Biochemist: The target is a putative acetyltransferase from Actinomycetes, and the binder is a 65-residue minibinder. The surface it covers combines the exposed edge of the target's first strand, the chain start beside it, and a neighbouring helix. Here are the two chains we begin with.
Target: MRLTLRRWREDDVAPMSEIDADPEVMRWIGDGSVRDLAQTREDVARWERGWDEHGFGLFAVEERASGDLLGFTGLSVPRFLPEILPAVEIGWRLARRSWGQGLATEAARAVLSFAFEDRGLDRVVSVAHVENEASLRVMRRIGMRVALRTVVPDTGVPVVVHDLTSAATADPRATPTSPEAPTPGAQQL
Starting binder: MTSEERLEELAERFKKAKSKNKKIFIPRNEGIFAFQVDGELLVFNAEYITEESLDEIEKYLKKLE

The two are predicted to dock like this:
């Protein structure tokens, strides 16, 4: 037992800002810019409003043994890519210190169960930069398949869209032998 | 009395206990258990089960029973 997925707290803002200050974490997110404390506070507030608006949202990921914030995983509406709407996106972003331990895969599988069994969603998508191989690998490990290759209209960024339906979760694909779970997150805010 | 068997027993007790404000997600075929308690997901990986983690689940469960 390694993770608690929970709602955000005010005291998450500082540790989340440290995660978002890491250029390796942010490399494939938006324009690749890191974020400061004030921007992170606004992001956390927006992520929590998503819960109020949709009844689902991004969970803060807490390491149970330490109580440390590791980042986020969860569900959002991918407004940055209108061509796939209506859709619900699953995404993740974890601190670099936590990479290589299968934590993104573990958290994402819990979110899939939440999406399909608690929220009654029929389908989720995930969007990543075509070169974000770590995130694409997590998508495949959780049983998602390529659905679309396209370009984000506002930025020109080339992305791969994966999806998964609730009917397909009964027999998830075999996990690759690679032990890697590096920089996650196609989630754009 | 394996840790996996203990986890299965706790999951069945959790299902039976059923508090008014709790939901259970048990995607056992994926090796991950998730219990929703007060809007939080407690995530358990069958490959990383410890007696301390099982004791923690049981502690939560006793509050619901």
């Amino acid at each position: 037992m390694r993770l608690t997925l929970r709602r955000w707290r005010e005291d998450d803002v500082a540790p989340m800002s440290e995660i978002d200050a890491d250029p390796e974490v942010m490399r494939w997110i938006g324009d690749g810019s890191v974020r400061d404390l004030a921007q992170t506070r606004e992001d956390v507030a927006r992520w929590e409003r998503g819960w109020d608006e949709h009844g689902f949202g991004l969970f803060a990921v807490e390491e149970r043994a330490s109580g440390d914030l590791l980042g986020f995983t969860g569900l959002s509406v991918p407004r940055f890519l209108p061509e796939i709407l209506p859709a619900v996106e699953i995404g993740w972003r974890l601190a670099r210190r936590s990479w290589g331990q299968g934590l993104a895969t573990e958290a994402a599988r819990a979110v899939l169960s939440f999406a399909f069994e608690d929220r009654g969603l029929d389908r989720v998508v995930s969007v990543a930069h075509v070169e974000n191989e770590a995130s694409l690998r997590v998508m495949r490990r959780i049983g998602m398949r390529v659905a679309l290759r396209t370009v984000v209209p506002d930025t020109g960024v080339p992305v791969v869209v994966h999806d998964l339906t609730s009917a397909a979760t009964a027999d998830p694909r075999a996990t690759p032998t690679s032990p890697e779970a590096p920089t996650p997150g196609a989630q754009q805010l | 009395m394996t840790s996996e068997e203990r986890l299965e027993e706790l999951a069945e007790r959790f299902k039976k206990a059923k508090s008014k404000n709790k939901k259970i997600f048990i995607p056992r075929n994926e090796g991950i258990f998730a219990f929703q308690v007060d809007g939080e997901l407690l995530v358990f990986n069958a490959e990383y089960i410890t007696e301390e983690s099982l004791d923690e689940i049981e502690k939560y469960l006793k509050k619901l029973e």
What does that surface look like, residue by residue?

Structural biologist: On the target, the strand is L3 to R6, with M1 and R2 leading into it. The helix offers E106, R109, A110, S113, F114, E117, D118 and R119, so it mixes charge with greasy patches. The binder's third strand lines up with the target's strand: L41 and V43 form backbone hydrogen bonds with target L5 and L3. Its second strand and nearby loops lie over the helix, and its last helix reaches M1 and R64. All structures here are computed models, and every verdict on binding is read from those models, not from an experiment.

Biochemist: Take L42N with E56R first. Position 42 is in the binder's third strand and 56 in its last helix. What happens?

Structural biologist: The variant is a much poorer predicted binder, so the baseline stays as it is. In the baseline, L42 only grazes target L3, T4 and R64, while E56 forms a salt bridge with target R64. The model gives no trustworthy pose for the variant, so there are no new contacts to read. A likely factor is charge: R56 would bring a positive group towards the positive R64. The two mutations come together, though, so L42N may share the blame.

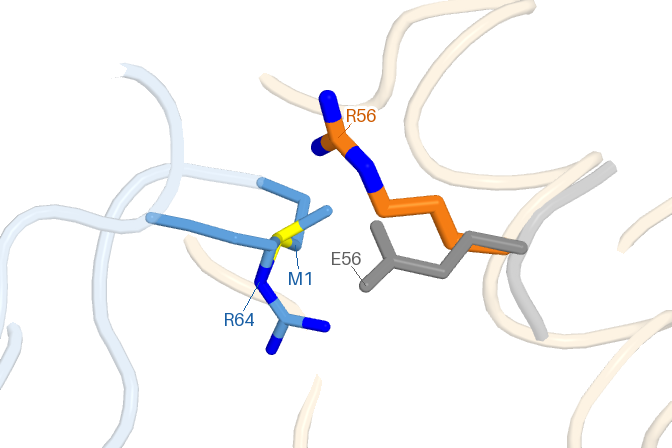
Close-up of E56R, laid onto the earlier design's pose, with the old side chain in gray, the new one in orange and target residues M1 and R64 in blue. Only one of the repeated predictions is pictured each time, with dashes for its possible hydrogen bonds; only those that persist from model to model count as bonds in the text.

Biochemist: Next, K18R in a loop and Q36K in the second strand.

Structural biologist: This variant scores level with the baseline, which is kept. R18 makes only slight contact with target E117, where K18 had none. Q36 sits lightly near F114 and D118, and K36 forms a salt bridge with D118, though with the like charge of R119 close by. Meanwhile the binder's K23 loses its own salt bridge with D118, and F25 loses contact with E117. Perhaps one lysine simply replaces another as the partner of D118, leaving little net gain.

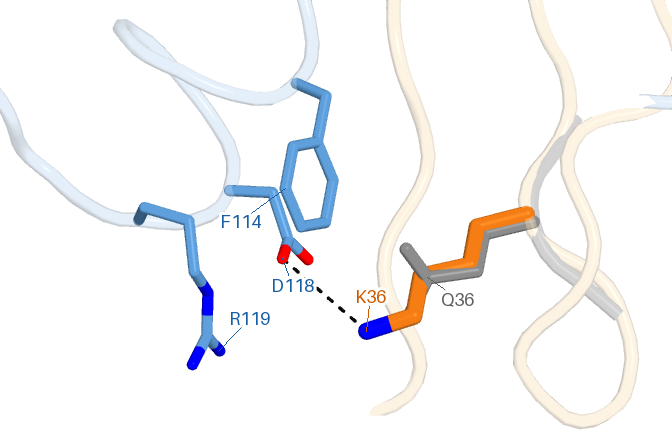
Close-up of Q36K, with target residues F114, D118 and R119.

Biochemist: Now F25D and V43A. F25 is in a loop over the target helix, and V43 is in the strand that pairs with the target.

Structural biologist: By the model, this one is far less likely to bind, and the baseline remains. F25 lies against target S113, F114, E117 and D118. V43 covers L3, L5, E106 and A110, as well as pairing through its backbone with L3. No reliable pose comes back for the variant. My inference is that D25 puts a negative charge near E117 and D118, while A43 offers less greasy surface, but the pair can't be separated.

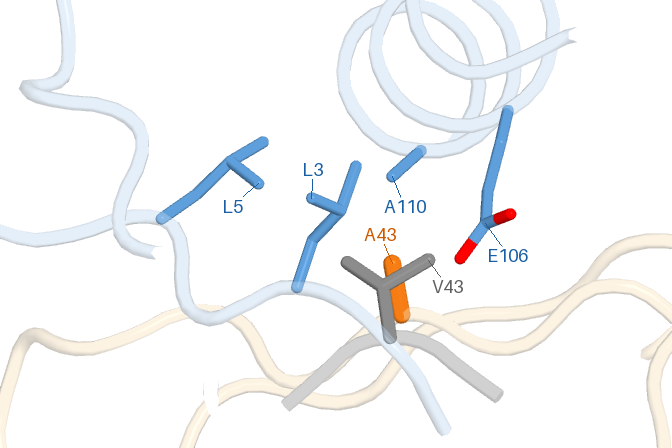
Close-up of V43A, with target residues L3, L5, E106 and A110.

Biochemist: What about I32V in the second strand, with I57L in the last helix?

Structural biologist: It scores above the baseline and replaces it, so V32 and L57 are carried forward. V32 touches the same target residues as I32 did, E106 and R109. Position 57 has no steady target contact before or after. The one listed gain is the binder's N45, which now also rests against E106. That is a thin explanation, and neither mutation can claim the credit.

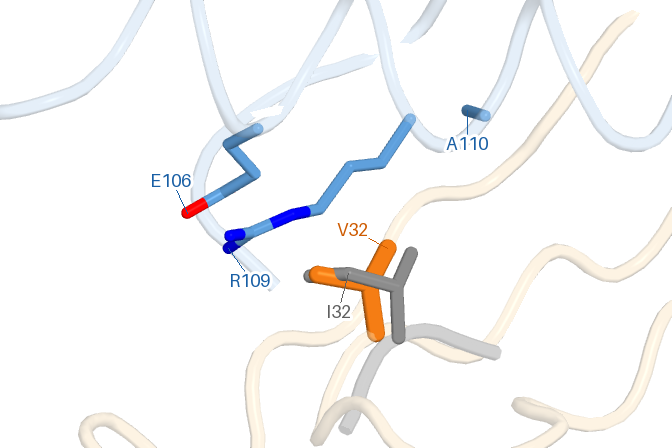
Close-up of I32V, with target residues E106, R109 and A110.

Biochemist: On that new baseline, consider P27G in the first strand with Q36K, which we have already met beside K18R.

Structural biologist: Together they are predicted to stabilize the complex, and both are carried forward. P27 had no steady contact, and G27 lightly meets target S113 and E117. Q36 had a hydrogen bond to D118, which K36 replaces with a salt bridge, again with R119 nearby. The binder's N29 gains contact with R109, while Y60 loses a hydrogen bond to R64. The opposite charges of K36 and D118 probably help, but the background has changed since Q36K was last tried, and P27G may matter as much.

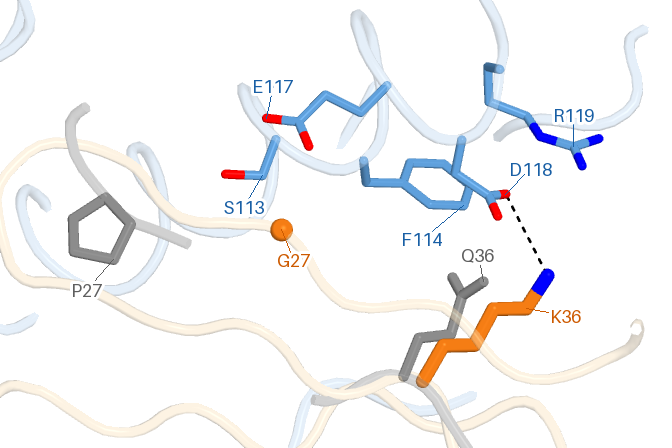
Close-up of Q36K and P27G, with target residues S113, F114, E117, D118 and R119.

Biochemist: Then E4K in the first helix and R28K in the first strand. Both swaps leave a lysine.

Structural biologist: The variant is a better predicted binder, and K4 and K28 join the baseline. The contacts don't say why. Position 4 doesn't touch the target in either version. R28 lightly touches S113 and E117, and K28 keeps only the S113 contact. Any benefit must come from something this contact list doesn't show.

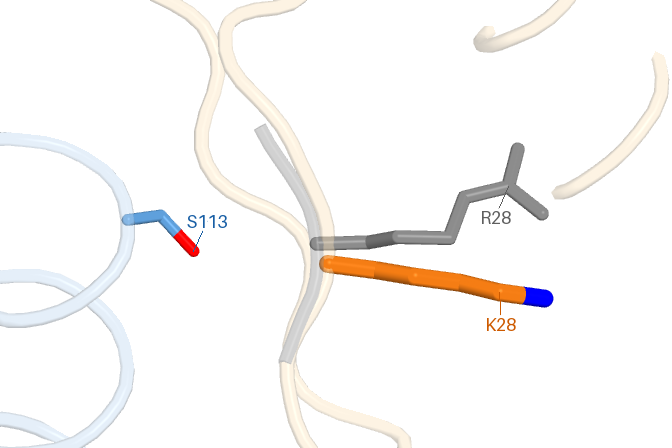
Close-up of R28K, with target residue S113.

Biochemist: K23D reverses a charge in the loop near the target helix. It comes with F33Y in the second strand.

Structural biologist: The predicted binding is essentially unchanged, and the baseline is kept. K23 forms a salt bridge with target E117 and a hydrogen bond to that residue's backbone, and D23 has neither. Position 33 makes no steady contact as F or Y. Elsewhere, F25 gains S113, F114 and D118, while I26 lets go of S113 and D118. The new F25 contacts may offset what K23 gave up.

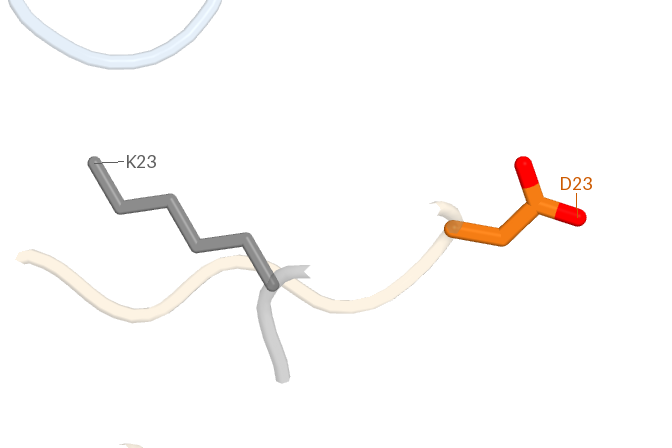
Close-up of K23D, with the old binder laid onto the new pose and no target residue close enough to be drawn.

Biochemist: Consider G27Q in the first strand and E30Y in the loop after it.

Structural biologist: This pair is expected to reduce affinity sharply, so neither is kept. Yet the contacts look respectable. Q27 rests against S113 and E117 where G27 only brushed S113, and Y30 still covers R109, as E30 did. F25 gains F114 and D118, while I26 loses S113 and D118. E30 does offer R109 an opposite charge that tyrosine lacks, but the contacts alone don't account for so large a drop.

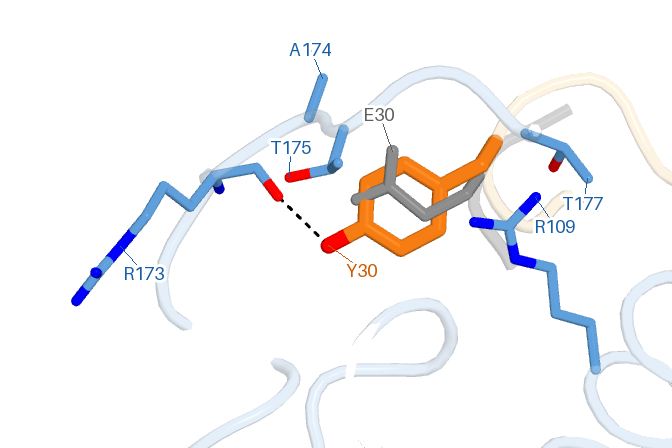
Close-up of E30Y, with target residues R109, R173, A174, T175 and T177.

Biochemist: K23M and V32P come next, one in the loop and one in the second strand.

Structural biologist: The variant scores far below the baseline, which stands. M23 keeps only a faint contact with E117, without the salt bridge or hydrogen bond. P32 loses E106 and R109 altogether, and N29 and E30 also come away from R109. I26 loses D118, while L41 gains A110. Proline has no backbone NH to donate and often fits poorly inside a strand, so V32P is the likelier culprit, especially as K23D left the prediction level. Still, the two aren't tested apart.

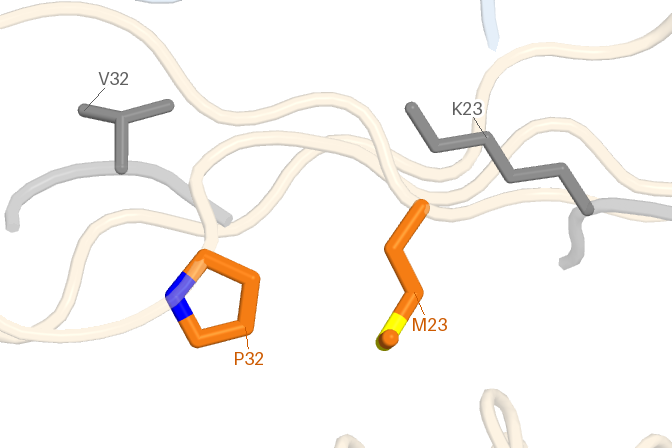
Close-up of K23M and V32P, with the old binder laid onto the new pose and no target residue close enough to be drawn.

Biochemist: G27Q returns, this time with K36V.

Structural biologist: Again the model puts this far less likely to bind, and the baseline holds. Q27 makes firmer contact with S113 than G27 does. V36, however, touches nothing steadily, so the salt bridge between K36 and D118 is gone. F25 gains S113 and E117, L41 gains A110, and I26 loses S113 and D118. Losing the charge pair is a plausible cause, but G27Q is also in the other variant that fell this far with E30Y, so it stays under suspicion.

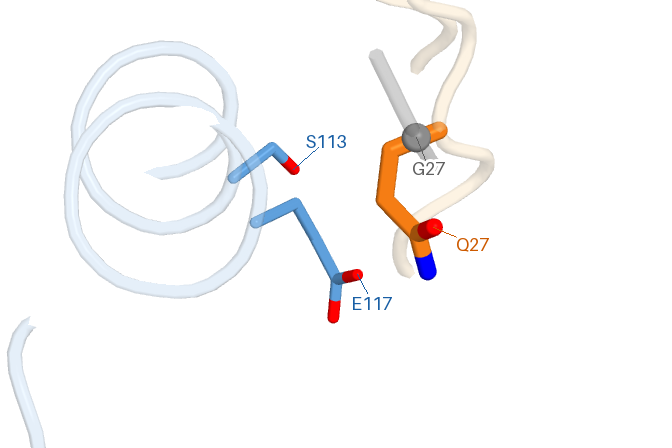
Close-up of G27Q, with target residues S113 and E117.

Biochemist: Now E30D, which keeps the charge, and V32M, which keeps a greasy side chain.

Structural biologist: It is a far poorer predicted binder, and nothing is carried forward. D30 only just reaches R109, which E30 covers well; aspartate is shorter, which may be why. M32 still meets R109 but trades E106 for A110. I26 loses D118, and N45 loses its hydrogen bond to E106. The larger, more flexible methionine may disturb this spot, though the shortened acid could be equally to blame.

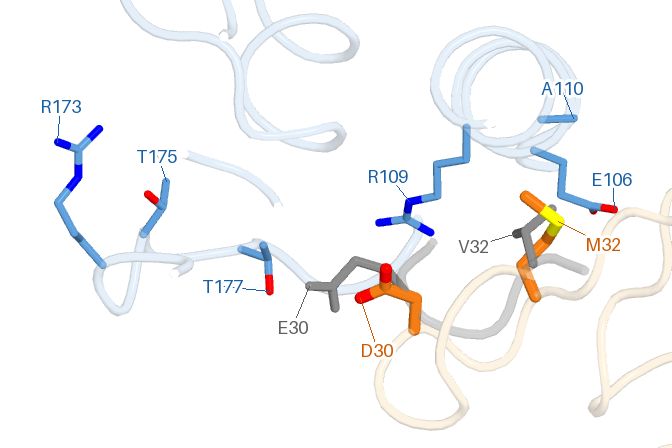
Close-up of V32M and E30D, with target residues E106, R109, A110, R173, T175 and T177.

Biochemist: F44Q in the third strand turns an aromatic residue polar. I49A, in a loop, comes with it.

Structural biologist: By the model, the variant is more likely to bind, so Q44 and A49 enter the baseline. F44 leans on target M1. Q44 still does, and its side chain adds a hydrogen bond to the backbone of M1. E56 also gains contact with M1, while S53 loses its contacts there and V43 loses E106. Position 49 touches nothing steadily either way. The polar side chain probably suits the exposed backbone at M1, but I49A isn't ruled out as a contributor.

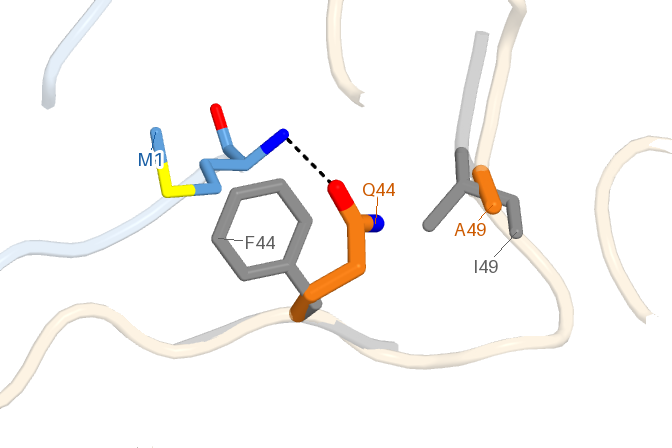
Close-up of F44Q and I49A, with target residue M1.

Biochemist: Take K18R again, now with N45E in the third strand.

Structural biologist: The pair is predicted to destabilize the complex, and the baseline is unchanged. Position 18 has no steady contact in either form. N45 forms a hydrogen bond to target E106 and rests against it, whereas E45 sets one negative charge beside another. That repulsion is the simplest reading. There are other shifts too: K23 loses its hydrogen bond to the backbone of E117, and F25 gains contacts on the helix as I26 loses some.

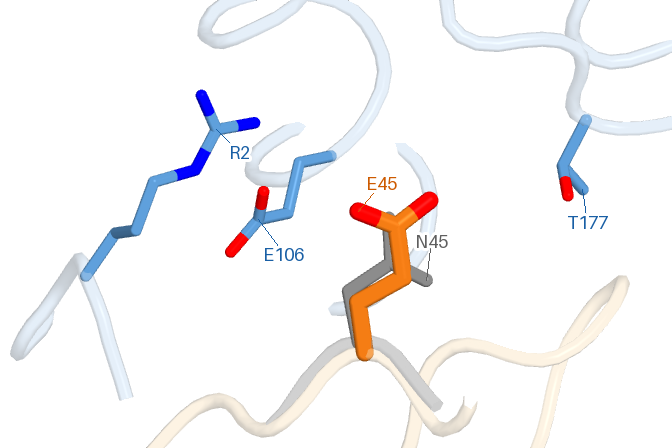
Close-up of N45E, with target residues R2, E106 and T177.

Biochemist: Y48D, in the loop after the third strand, goes with K59E in the last helix.

Structural biologist: There is no real change in the prediction, and the baseline is kept. Y48 lies over target R2, and D48 forms a salt bridge with it instead. But D48 also sits near the negative E106, and N45 loses its hydrogen bond to E106. Position 59 has no steady contact before or after. The gain at R2 and the strain at E106 may roughly cancel.

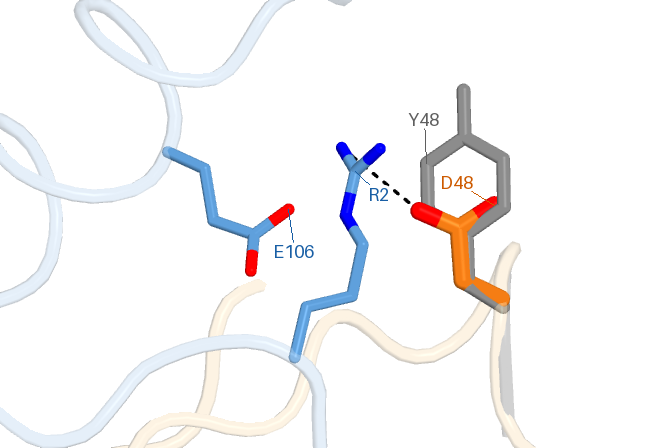
Close-up of Y48D, with target residues R2 and E106.

Biochemist: And Y48D with G31N, in the loop between the first two strands?

Structural biologist: This one scores below the baseline, which stays. Here D48 is close to E106 without a salt bridge to R2, so it keeps the repulsion and lacks the compensation. V43 gains contact with E106 while N45 loses its own. Position 31 touches nothing steadily as G or N. Since Y48D came out level beside K59E, G31N may contribute, but the contacts can't prove it.

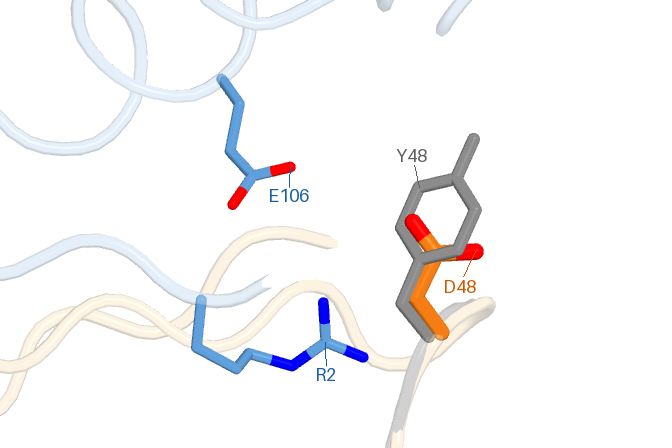
Close-up of Y48D beside G31N, with target residues R2 and E106.

Biochemist: K28R restores the original arginine, and Y60F removes a hydroxyl in the last helix.

Structural biologist: The variant is a poorer predicted binder, so K28 and Y60 remain. Both positions keep the same light contacts, 28 with S113 and 60 with R64, and V43 even gains E106. The contacts therefore don't explain the loss. It does fit with the earlier gain when R28K came in beside E4K, but neither pair isolates position 28.

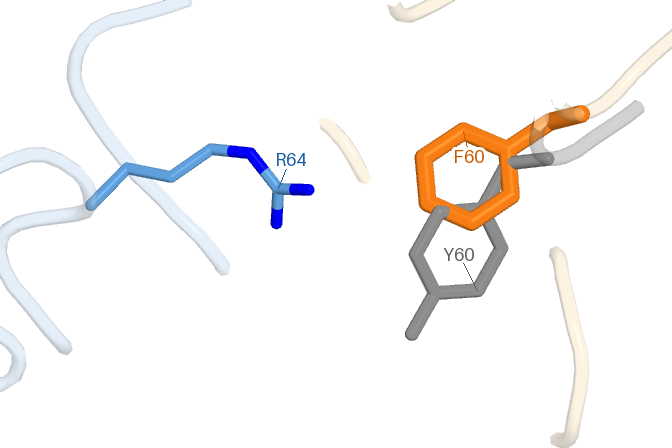
Close-up of Y60F, with target residue R64.

Biochemist: Which design stands at the end?

Structural biologist: The baseline carrying E4K, P27G, R28K, I32V, Q36K, F44Q, I49A and I57L. It is a far better predicted binder than the start, and its modelled interface is a confident one.
Final binder: MTSKERLEELAERFKKAKSKNKKIFIGKNEGVFAFKVDGELLVQNAEYATEESLDELEKYLKKLE

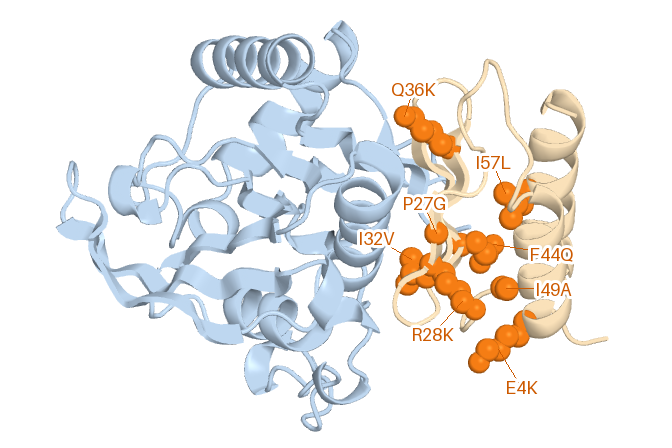
The whole final complex, with the target in pale blue, the binder in pale orange and the side chains that differ from the start as orange spheres.

Biochemist: So what does this target want from a binder?

Structural biologist: The predictions favor a strand that pairs with target L3 and L5, as L41 and V43 do, with greasy side chains reaching L5, F59, F114 and A110. Over R109, they favor a compact, branched residue at 32 and glutamate at 30; proline or methionine at 32 appears only in variants that fall badly. Near D118, a lysine at 36 looks useful, though its benefit depends on the company it keeps. By E106, a neutral hydrogen-bonding residue such as N45 suits better than an acid. At M1, a polar side chain at 44 that can bond to the backbone looks favorable, and E56 matches the charge of R64.

Biochemist: And what should a designer avoid?

Structural biologist: Avoid putting like charges together: acids by E106, E117 or D118, or a base by R64. Be wary of glutamine at 27, which sits in two variants that drop sharply, though never alone. Position 23 seems more forgiving, since K23D costs nothing overall. And don't judge by contacts alone, because some variants gain them and still score worse. Most mutations here were tried in pairs, so these are leads to test one at a time, not settled rules.